Antibody mutations against a DUF718 domain-containing protein

The target is a DUF718 domain-containing protein from Alphaproteobacteria: MAGFISTVRFLVKEECVDEFIRMHNSPDGINQKGIGIKQYMTQTGDRTFTWIGLFESEDQIAGLRPHLVGELDKIRDLLDEISSEVGLTDPASGPVIWTS

The starting antibody Fv, numbered sequentially along each chain, is: VH: QVQLVESGPGLVQPSQSLSITCTVSGFPLSKHLIHWVRQSPGKGLEWLGVIFAAGSTDYNAAFISRLSITKDNSKSQVFFKMNSLQPNDTAVYYCDRGYSKKDKAAYWGQGTLVTVSA VL: DVLMTQSPLSLPVSLGDQASISCRSSQTVPNRLGYYQLEWYLQKPGQSPKLLIYKASNRAYGVPDRFSGSGSGTDFTLKISRVEAEDLGVYYCFQNDPTAFTFGGGTKLEIK

The predicted pose of the binder on its target:
Amino acid sequence: MAGFISTVRFLVKEECVDEFIRMHNSPDGINQKGIGIKQYMTQTGDRTFTWIGLFESEDQIAGLRPHLVGELDKIRDLLDEISSEVGLTDPASGPVIWTS
Amino acid sequence: QVQLVESGPGLVQPSQSLSITCTVSGFPLSKHLIHWVRQSPGKGLEWLGVIFAAGSTDYNAAFISRLSITKDNSKSQVFFKMNSLQPNDTAVYYCDRGYSKKDKAAYWGQGTLVTVSA
Amino acid sequence: DVLMTQSPLSLPVSLGDQASISCRSSQTVPNRLGYYQLEWYLQKPGQSPKLLIYKASNRAYGVPDRFSGSGSGTDFTLKISRVEAEDLGVYYCFQNDPTAFTFGGGTKLEIK
Repeated sequence: MAGFISTVRFLVKEECVDEFIRMHNSPDGINQKGIGIKQYMTQTGDRTFTWIGLFESEDQIAGLRPHLVGELDKIRDLLDEISSEVGLTDPASGPVIWTS
Repeated sequence: QVQLVESGPGLVQPSQSLSITCTVSGFPLSKHLIHWVRQSPGKGLEWLGVIFAAGSTDYNAAFISRLSITKDNSKSQVFFKMNSLQPNDTAVYYCDRGYSKKDKAAYWGQGTLVTVSA
Repeated sequence: DVLMTQSPLSLPVSLGDQASISCRSSQTVPNRLGYYQLEWYLQKPGQSPKLLIYKASNRAYGVPDRFSGSGSGTDFTLKISRVEAEDLGVYYCFQNDPTAFTFGGGTKLEIK
């Protein structure tokens, strides 16, 4: 049961959308399971995607951050800046306040 | 004027390697993917692989052990190499820039016939 | 792996007839933002393939409105409302998605 959720929004370069999708759907690709959390990558628009990670706690994120940054490093060249203020990624996270 | 032109050897001996160059014009390779497709005589189209705009590749599982696709964006060239050819690899080989949202079109080269002697 | 099966393999018609060509996928064709990632191509004798339909139902640039695409899930259809001589050749469906690129086996449209 997740007690903490983290999301990251991405704007993918128009020419790189197919490549971004391929890298997340390869058997040896990005964000493969094996780090003890459930993850999702969802497409919200033509070039917009949101990563979602389900964590037990905020402390679990701290322990996994080096791995998560390493996976992000593999895709940085595929990304556009969302805006000059936000930069390449738009993270948001928080404790779970309700579940069904 | 978008154009793709395949240049290959014509005739290949069994067990040798095939190298084909696709030269493109009218669009930048850094912004578009390129597919490779073949067609054996009297047969249908067979997808072989792709090189994406940023340079990663993907291959038909039947060919992954002997196929390599690379490119040079500055020369507008894509390079196709397939090892260990056999007579059943005789086909017309195409490169194509697939559908692009920018112009709602796809463009194919004229194809190059590669014959592997029996 | 995804298998794209077209039927019929050969479709004899008279000029002016309506023609209907089927493409069936062994797995659901990816739908991204409401659009199935499926294309139709025509290869006329001695020519390279040309794109007719993208995203299952959208005509490519310059394609006459007698061509229409439809379908969902695993079943897709290309229709030609009035066949003309320039429409003869082999039609291929193509799944155009980075998770699986693959062609159907082809349907030859020919004069009865």

Nothing here is measured in a lab; every structure and outcome is a computed prediction.

Heavy-chain Ala54, in CDR-H2, makes a backbone hydrogen bond to target Glu19. Does Ala54→Asp sacrifice predicted binding strength? Yes, a great deal, and no reliable pose emerges. A negative charge beside Glu19 is probably repelled. The starting design remains the current lead.

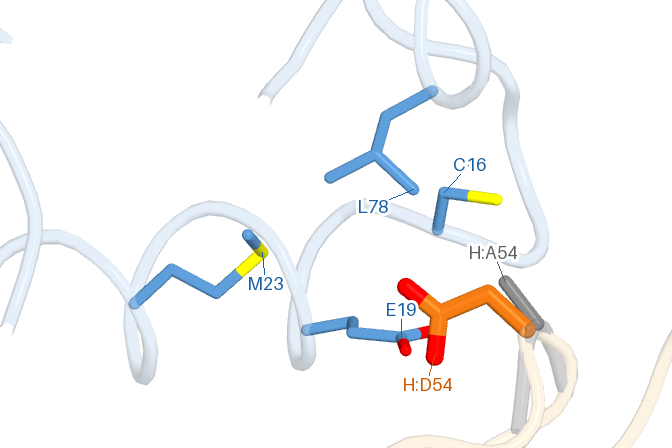
Heavy-chain Ala54→Asp is laid onto the earlier pose near target Cys16, Glu19, Met23 and Leu78, with the old side chain gray, the new one orange and target residues blue. Here and below, any dashes link polar atoms that lie close in one sampled model; a bond that most other predictions lack is treated as absent in the text.

Heavy-chain Phe52, also in CDR-H2, rests against target Asp18, Glu19 and Arg22. Would you say Phe52→Trp pushes predicted affinity up or down? Far down. Tryptophan touches the same residues, but heavy-chain Ser56 stops packing against Glu19, so the larger ring may crowd its neighbors.

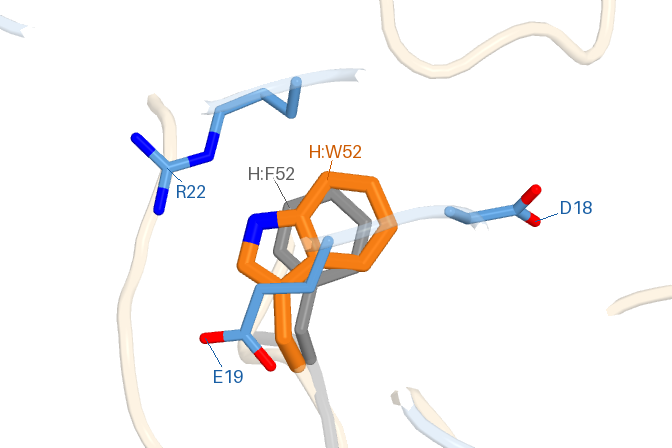
Heavy-chain Phe52→Trp is shown with target Asp18, Glu19 and Arg22.

Heavy-chain Ser30, in CDR-H1, only grazes target Glu15. If you tried Ser30→Thr, what outcome would you anticipate? Essentially no change in predicted binding. Threonine is just as peripheral, and the mutation is not kept.

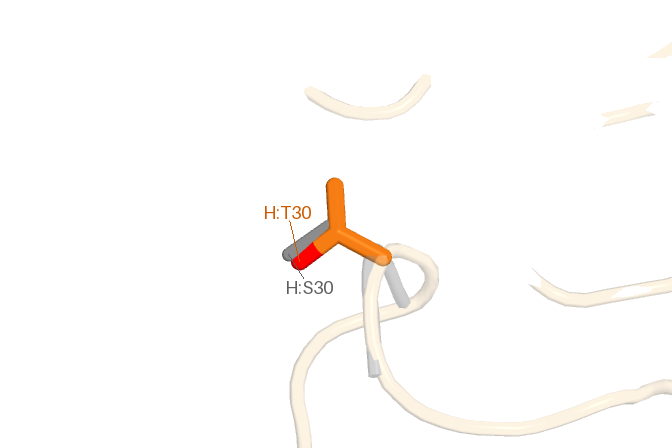
Heavy-chain Ser30→Thr is shown, with no target residue close enough to draw.

Light-chain Leu33, in CDR-L1, lies against target Gln43 and Gly45, while light-chain Pro98, in CDR-L3, meets target Asp18, Ile21 and Arg22. Should I expect Leu33→Pro with Pro98→Ile to leave binding intact, or change it? Predicted binding changes, much for the worse, with no dependable pose. Adding one proline and removing another could reshape both loops, though either mutation might be responsible.

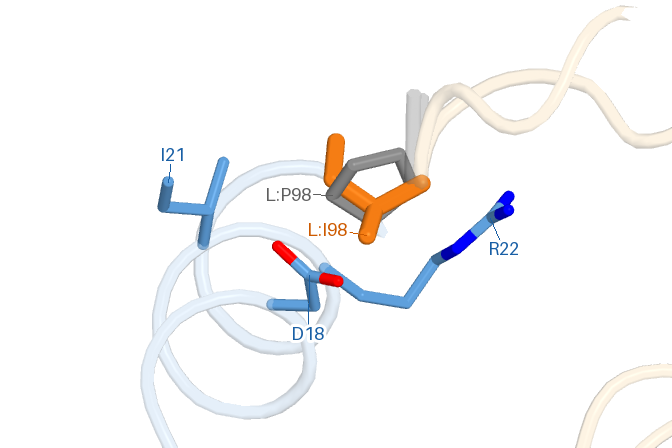
Light-chain Pro98→Ile is shown with target Asp18, Ile21 and Arg22.

The next candidate combines heavy-chain Ser30→Lys, at the fringe near target Glu15, with light-chain Leu33→Val and Thr99→Ser, whose old side chains touch target Gln43 and Gly45, and Asn25, respectively. Is it expected to enhance or reduce affinity? It is expected to reduce it. Lys30 stays peripheral and Val33 keeps leucine's partners, but Ser99 lets go of Asn25. Light-chain Arg32 gains contact with Gln43, while heavy-chain Asp58 loses its salt bridge to target Arg22. No single cause stands out.

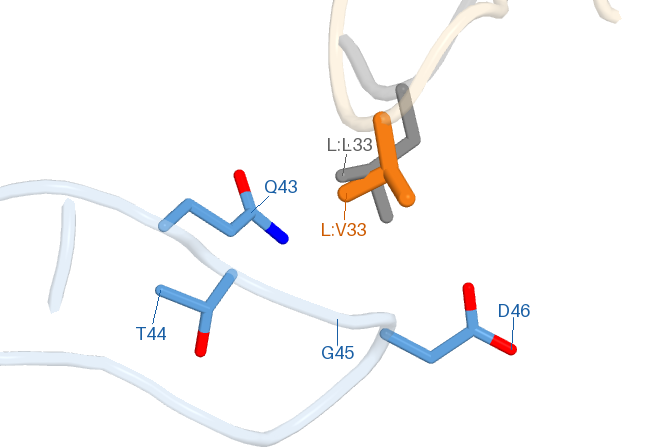
Light-chain Leu33→Val is shown with target Gln43, Thr44, Gly45 and Asp46.

Heavy-chain Phe52 and light-chain Pro98 both contact target Asp18 and Arg22, and heavy-chain Ser56 hydrogen-bonds to target Glu19. Do Phe52→Lys, Ser56→Ile and Pro98→Lys together sacrifice predicted strength? Yes, severely, and the antibody finds no convincing placement. Trading two nonpolar rings for positive charges near Arg22 plausibly spoils the fit.

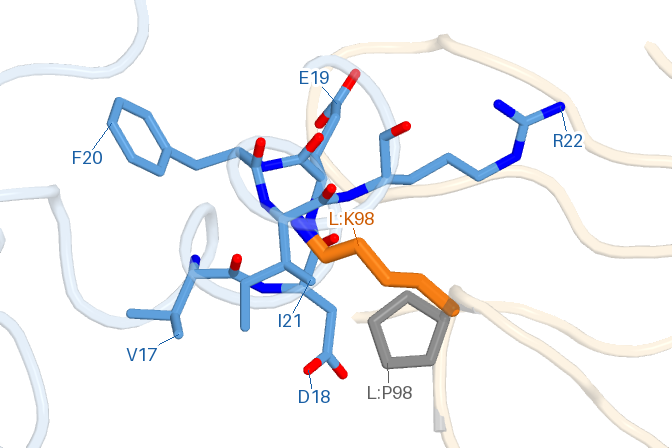
Light-chain Pro98→Lys is laid onto the earlier pose beside target Val17 through Arg22.

Heavy-chain Leu33 and Gly55 brush target Asp18 and Glu19, respectively, and light-chain Thr99 rests on target Asn25. In your view, do Leu33→Arg, Gly55→Ala and Thr99→Gln raise or lower predicted affinity? They lower it sharply. Arg33 forms a salt bridge to Asp18, Ala55 stays marginal, and Gln99 hardly reaches Asn25. The new ion pair may be outweighed by weaker packing or the loss of glycine's flexibility.

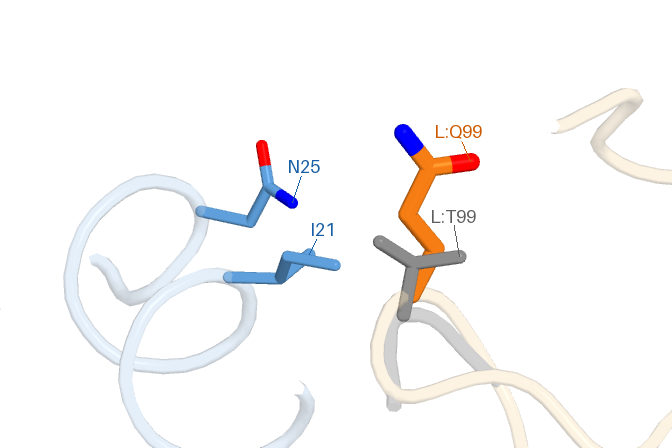
Light-chain Thr99→Gln is shown with target Ile21 and Asn25.

Heavy-chain Asp58, in CDR-H2, packs against target Arg22 and forms a salt bridge with it, while heavy-chain Ser30 skims target Glu15. What would you anticipate from Ser30→Lys with Asp58→Ala? An improvement in predicted binding, making this the current lead. Lys30 remains peripheral, and Ala58 touches Arg22 without the charge pairing. Backbone hydrogen bonds appear from heavy-chain Gly55 to target Glu19 and from light-chain Pro98 to Arg22. The loops may settle more closely, although neither mutation is tested alone.

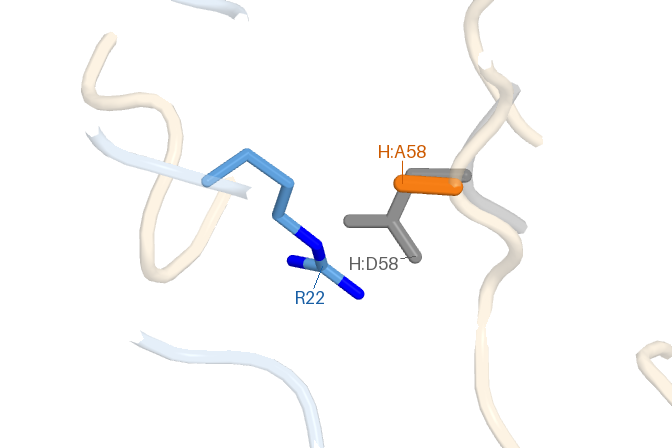
Heavy-chain Asp58→Ala is shown with target Arg22.

Heavy-chain Phe52 covers target Asp18, Glu19 and Arg22, heavy-chain Gly55 now bonds to Glu19, and light-chain Arg32 leans on target Ile21. Should I expect Phe52→Leu, Gly55→Leu and Arg32→Tyr to leave binding intact? No, predicted binding becomes far worse, with no trustworthy pose. Losing the central ring or crowding the glycine position could each explain it, and Tyr32 cannot be ruled out.

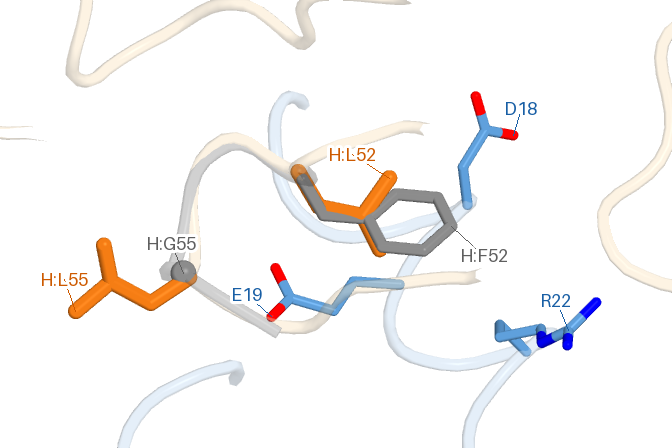
Heavy-chain Phe52→Leu and Gly55→Leu are laid onto the earlier pose near target Asp18, Glu19 and Arg22.

In the current lead, heavy-chain Lys31 contacts target Glu15, heavy-chain Ser56 hydrogen-bonds to target Glu19, and light-chain Leu33 touches target Gln43, Gly45 and Asp46. Is the combination of Lys31→Asn, Ser56→Phe and Leu33→Gly expected to enhance or reduce affinity? It is expected to enhance it, and all three are carried forward. Asn31 still touches Glu15, while Gly33 has no steady partner. Phe56 keeps the backbone bond to Glu19 and spreads across target Glu19, Arg22, Met23, Ser26, Asp28 and Gly29. Heavy-chain Ala53 also gains a backbone bond to Glu19. The ring's broad footprint is a plausible source of the gain, though it is not isolated here.

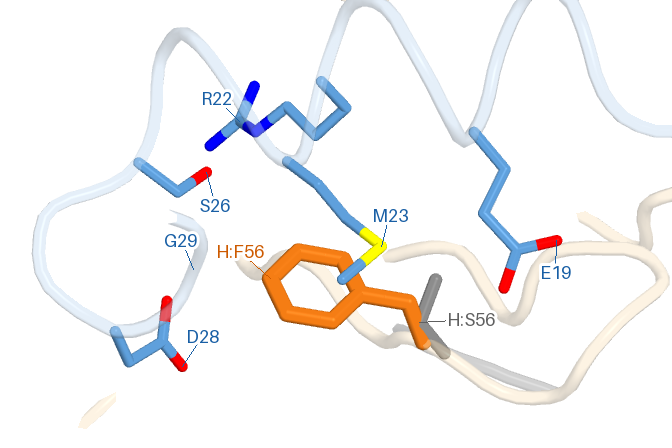
Heavy-chain Ser56→Phe is shown with target Glu19, Arg22, Met23, Ser26, Asp28 and Gly29.

Light-chain Thr99, in CDR-L3, sits against target Asn25. Does Thr99→Val sacrifice predicted strength? No, strength is preserved. Valine keeps that contact and adds a backbone hydrogen bond to target Arg22, suggesting that threonine's branched shape matters more than its hydroxyl. The current lead retains threonine.

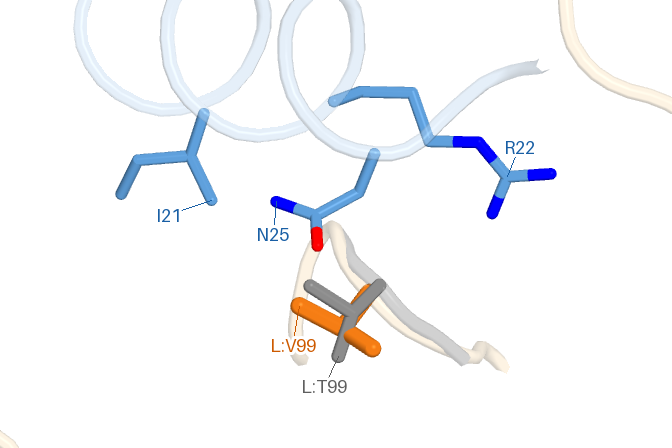
Light-chain Thr99→Val is shown with target Ile21, Arg22 and Asn25.

Heavy-chain Ala54 still offers only its backbone bond to target Glu19. Which way do you think Ala54→Arg pushes predicted affinity? Up, and this candidate becomes the current lead. Arginine keeps the bond, forms salt bridges to target Glu15 and Asp77, and packs against target Cys16, Asp77 and Leu78. These gains apparently outweigh the like charge of nearby target Lys13 and heavy-chain Ala53's loosened hold on Glu15 and Glu19. An acidic patch would also explain why aspartate fares so poorly here.

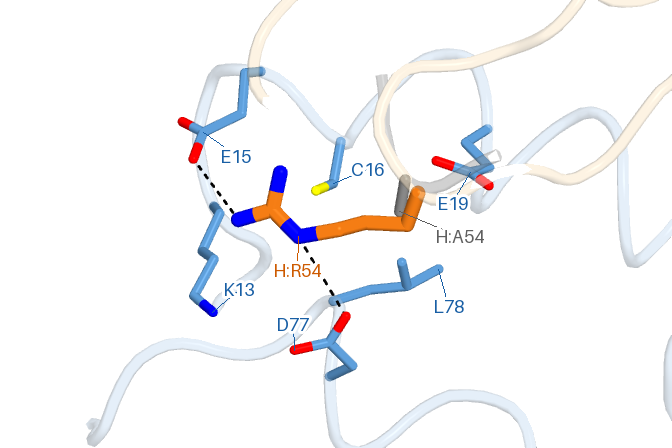
Heavy-chain Ala54→Arg is shown with target Lys13, Glu15, Cys16, Glu19, Asp77 and Leu78.

Heavy-chain Phe56 covers the target patch from Glu19 to Gly29, whereas heavy-chain Thr57 and light-chain Asn31 have no lasting contacts. If you tried Phe56→Ser, Thr57→Leu and Asn31→Pro, what would you anticipate? A steep decline in predicted binding. Ser56 holds only Glu19, Leu57 just brushes target Arg22, and Pro31 finds no partner. The lost aromatic coverage is the likeliest cause, though the other mutations could disturb their loops.

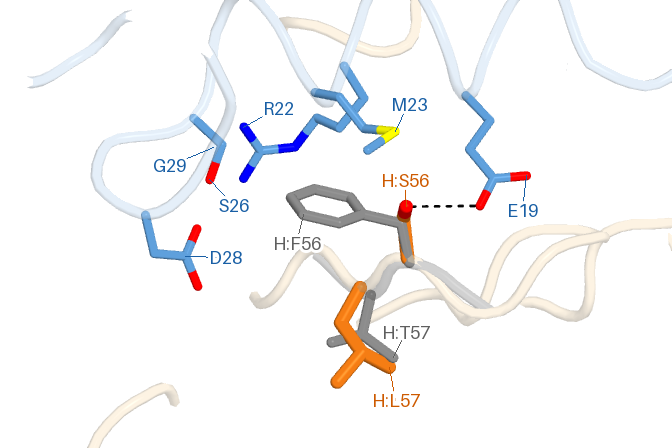
Heavy-chain Phe56→Ser and Thr57→Leu are shown with target Glu19, Arg22, Met23, Ser26, Asp28 and Gly29.

Heavy-chain Ala53, in CDR-H2, lightly touches target Glu15 and Glu19. Should I expect Ala53→Trp to leave binding intact, or change it? It changes predicted binding, greatly for the worse. Tryptophan packs against Glu15 and target Cys16, but heavy-chain Asn31 loses its contact with Glu15 and heavy-chain Arg54 loses its salt bridge there. The bulky ring seems to displace more useful interactions.

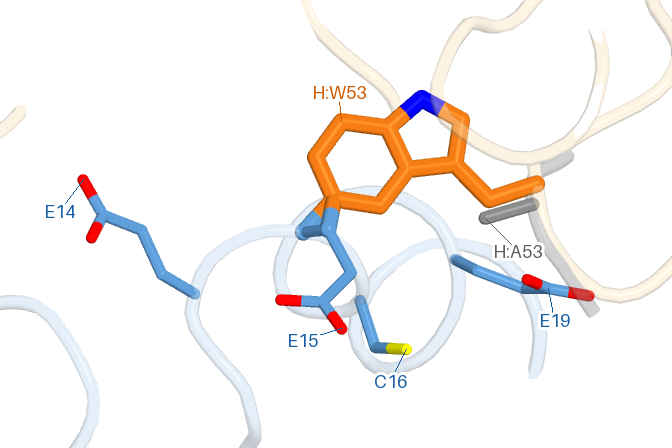
Heavy-chain Ala53→Trp is shown with target Glu14, Glu15, Cys16 and Glu19.

On the heavy chain, Phe52 rests on target Asp18, Glu19 and Arg22, Arg54 bridges target Glu15 and Asp77, and Lys101, in CDR-H3, pairs with target Glu14. Are Phe52→Leu, Arg54→Trp and Lys101→Arg together expected to enhance or reduce affinity? They are expected to reduce it heavily, and no credible pose results. Removing both the central ring and the charge facing the acidic patch probably costs too much, but the individual effects are unresolved.

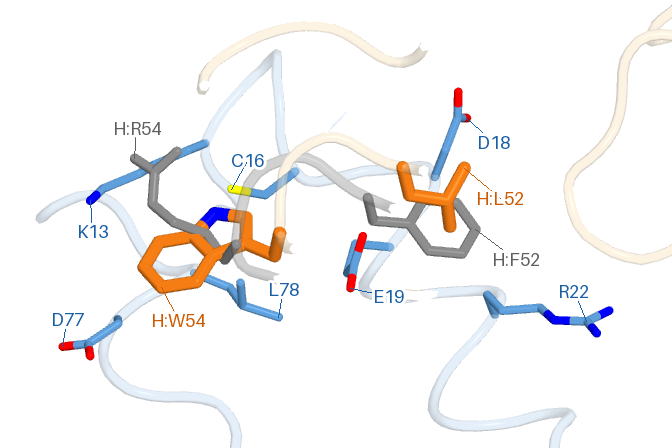
Heavy-chain Arg54→Trp and Phe52→Leu are shown with target Lys13, Cys16, Asp18, Glu19, Arg22, Asp77 and Leu78.

Heavy-chain Asn31 touches target Glu15, and heavy-chain Phe56 spans the target patch around Met23. Does restoring the starting residues, through Asn31→Lys and Phe56→Ser, sacrifice predicted strength? Yes, by a wide margin. Lys31 forms a salt bridge to Glu15 while heavy-chain Arg54 loses its own, perhaps through competition. Ser56 keeps only a hydrogen bond to target Glu19, and the backbone bonds to Glu19 from heavy-chain Arg54 and Gly55 vanish. Asn31, Phe56 or both evidently matter.

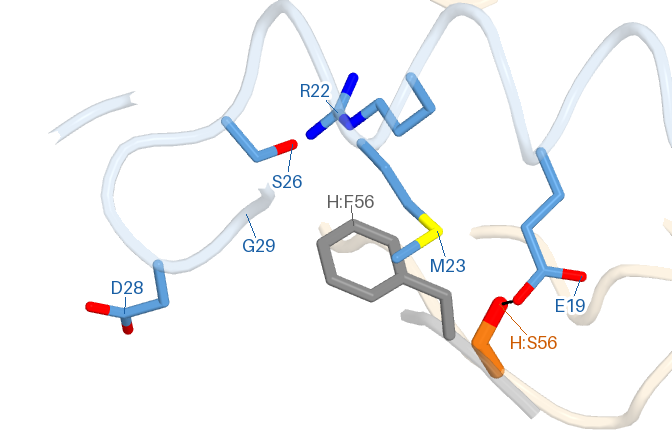
Heavy-chain Phe56→Ser is shown with target Glu19, Arg22, Met23, Ser26, Asp28 and Gly29.

With heavy-chain Phe56 on that same patch and light-chain Thr99 against target Asn25, would you say Phe56→Glu plus Thr99→Val moves predicted affinity up or down? Down, and steeply. Val99 keeps its contact, but Glu56 touches only target Glu19, and heavy-chain Arg54 shifts a salt bridge from target Glu15 to Glu19. Since valine is neutral in the earlier test, glutamate is the likely cause: it gives up the ring's coverage and brings negative charge near Glu19 and target Asp28.

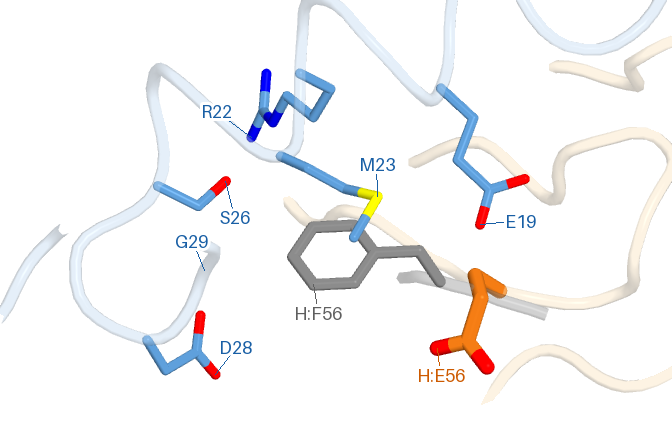
Heavy-chain Phe56→Glu is shown with target Glu19, Arg22, Met23, Ser26, Asp28 and Gly29.

Heavy-chain Phe52 contacts target Asp18, Glu19 and Arg22, and heavy-chain Arg54 pairs with target Glu15 and Asp77. What outcome would you anticipate from Phe52→Tyr with Arg54→Lys? A decline in predicted binding. Tyrosine keeps the same partners. Lysine packs against target Cys16, Glu19 and Leu78 and remains near target Lys13, but makes neither salt bridge. Arginine's longer reach and broader charged tip probably suit this site better, although tyrosine's hydroxyl may share the blame.

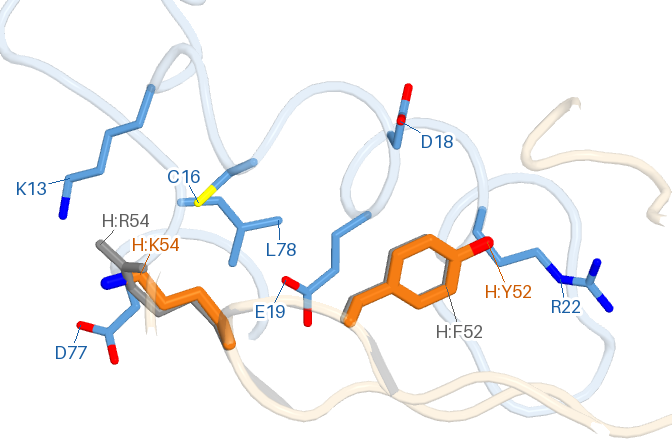
Heavy-chain Arg54→Lys and Phe52→Tyr are shown with target Lys13, Cys16, Asp18, Glu19, Arg22, Asp77 and Leu78.

The best design overall carries heavy-chain Ser30→Lys, Lys31→Asn, Ala54→Arg, Ser56→Phe and Asp58→Ala, plus light-chain Leu33→Gly. It is predicted to bind far better than the start, with a confidently modelled interface.

Its sequence is: VH: QVQLVESGPGLVQPSQSLSITCTVSGFPLKNHLIHWVRQSPGKGLEWLGVIFARGFTAYNAAFISRLSITKDNSKSQVFFKMNSLQPNDTAVYYCDRGYSKKDKAAYWGQGTLVTVSA VL: DVLMTQSPLSLPVSLGDQASISCRSSQTVPNRGGYYQLEWYLQKPGQSPKLLIYKASNRAYGVPDRFSGSGSGTDFTLKISRVEAEDLGVYYCFQNDPTAFTFGGGTKLEIK

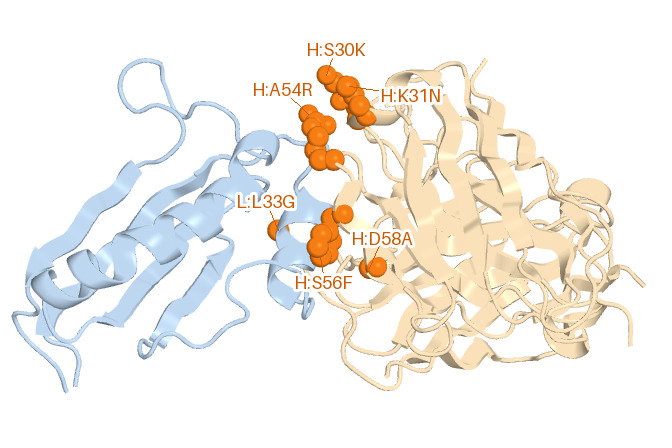
The final complex shows the target in pale blue and the binder in pale orange, with side chains that differ from the start as orange spheres.

What does this target want from a binder? The predictions favor heavy-chain CDR-H2 gripping the target helix that holds Asp18, Glu19 and Arg22. That means phenylalanine at 52, arginine at 54 to reach target Glu15 and Asp77, phenylalanine at 56 to cover the surface around target Met23, and backbone hydrogen bonds to Glu19. Small residues appear to suit heavy-chain 53 and 55, and alanine serves at 58 without a salt bridge. Around this core, heavy-chain Asn31 and Lys101 meet target Glu15 and Glu14, light-chain Arg32 and Pro98 flank target Ile21, and threonine or valine at light-chain 99 rests on target Asn25.

The predictions disfavor acidic residues at heavy-chain 54 or 56 and tryptophan at heavy-chain 52 or 53. Candidates that replace light-chain Pro98 or heavy-chain Gly55 also fare badly, though always with other mutations present. A new salt bridge or extra packing is no assurance of a predicted gain, especially when it comes at a neighbor's expense.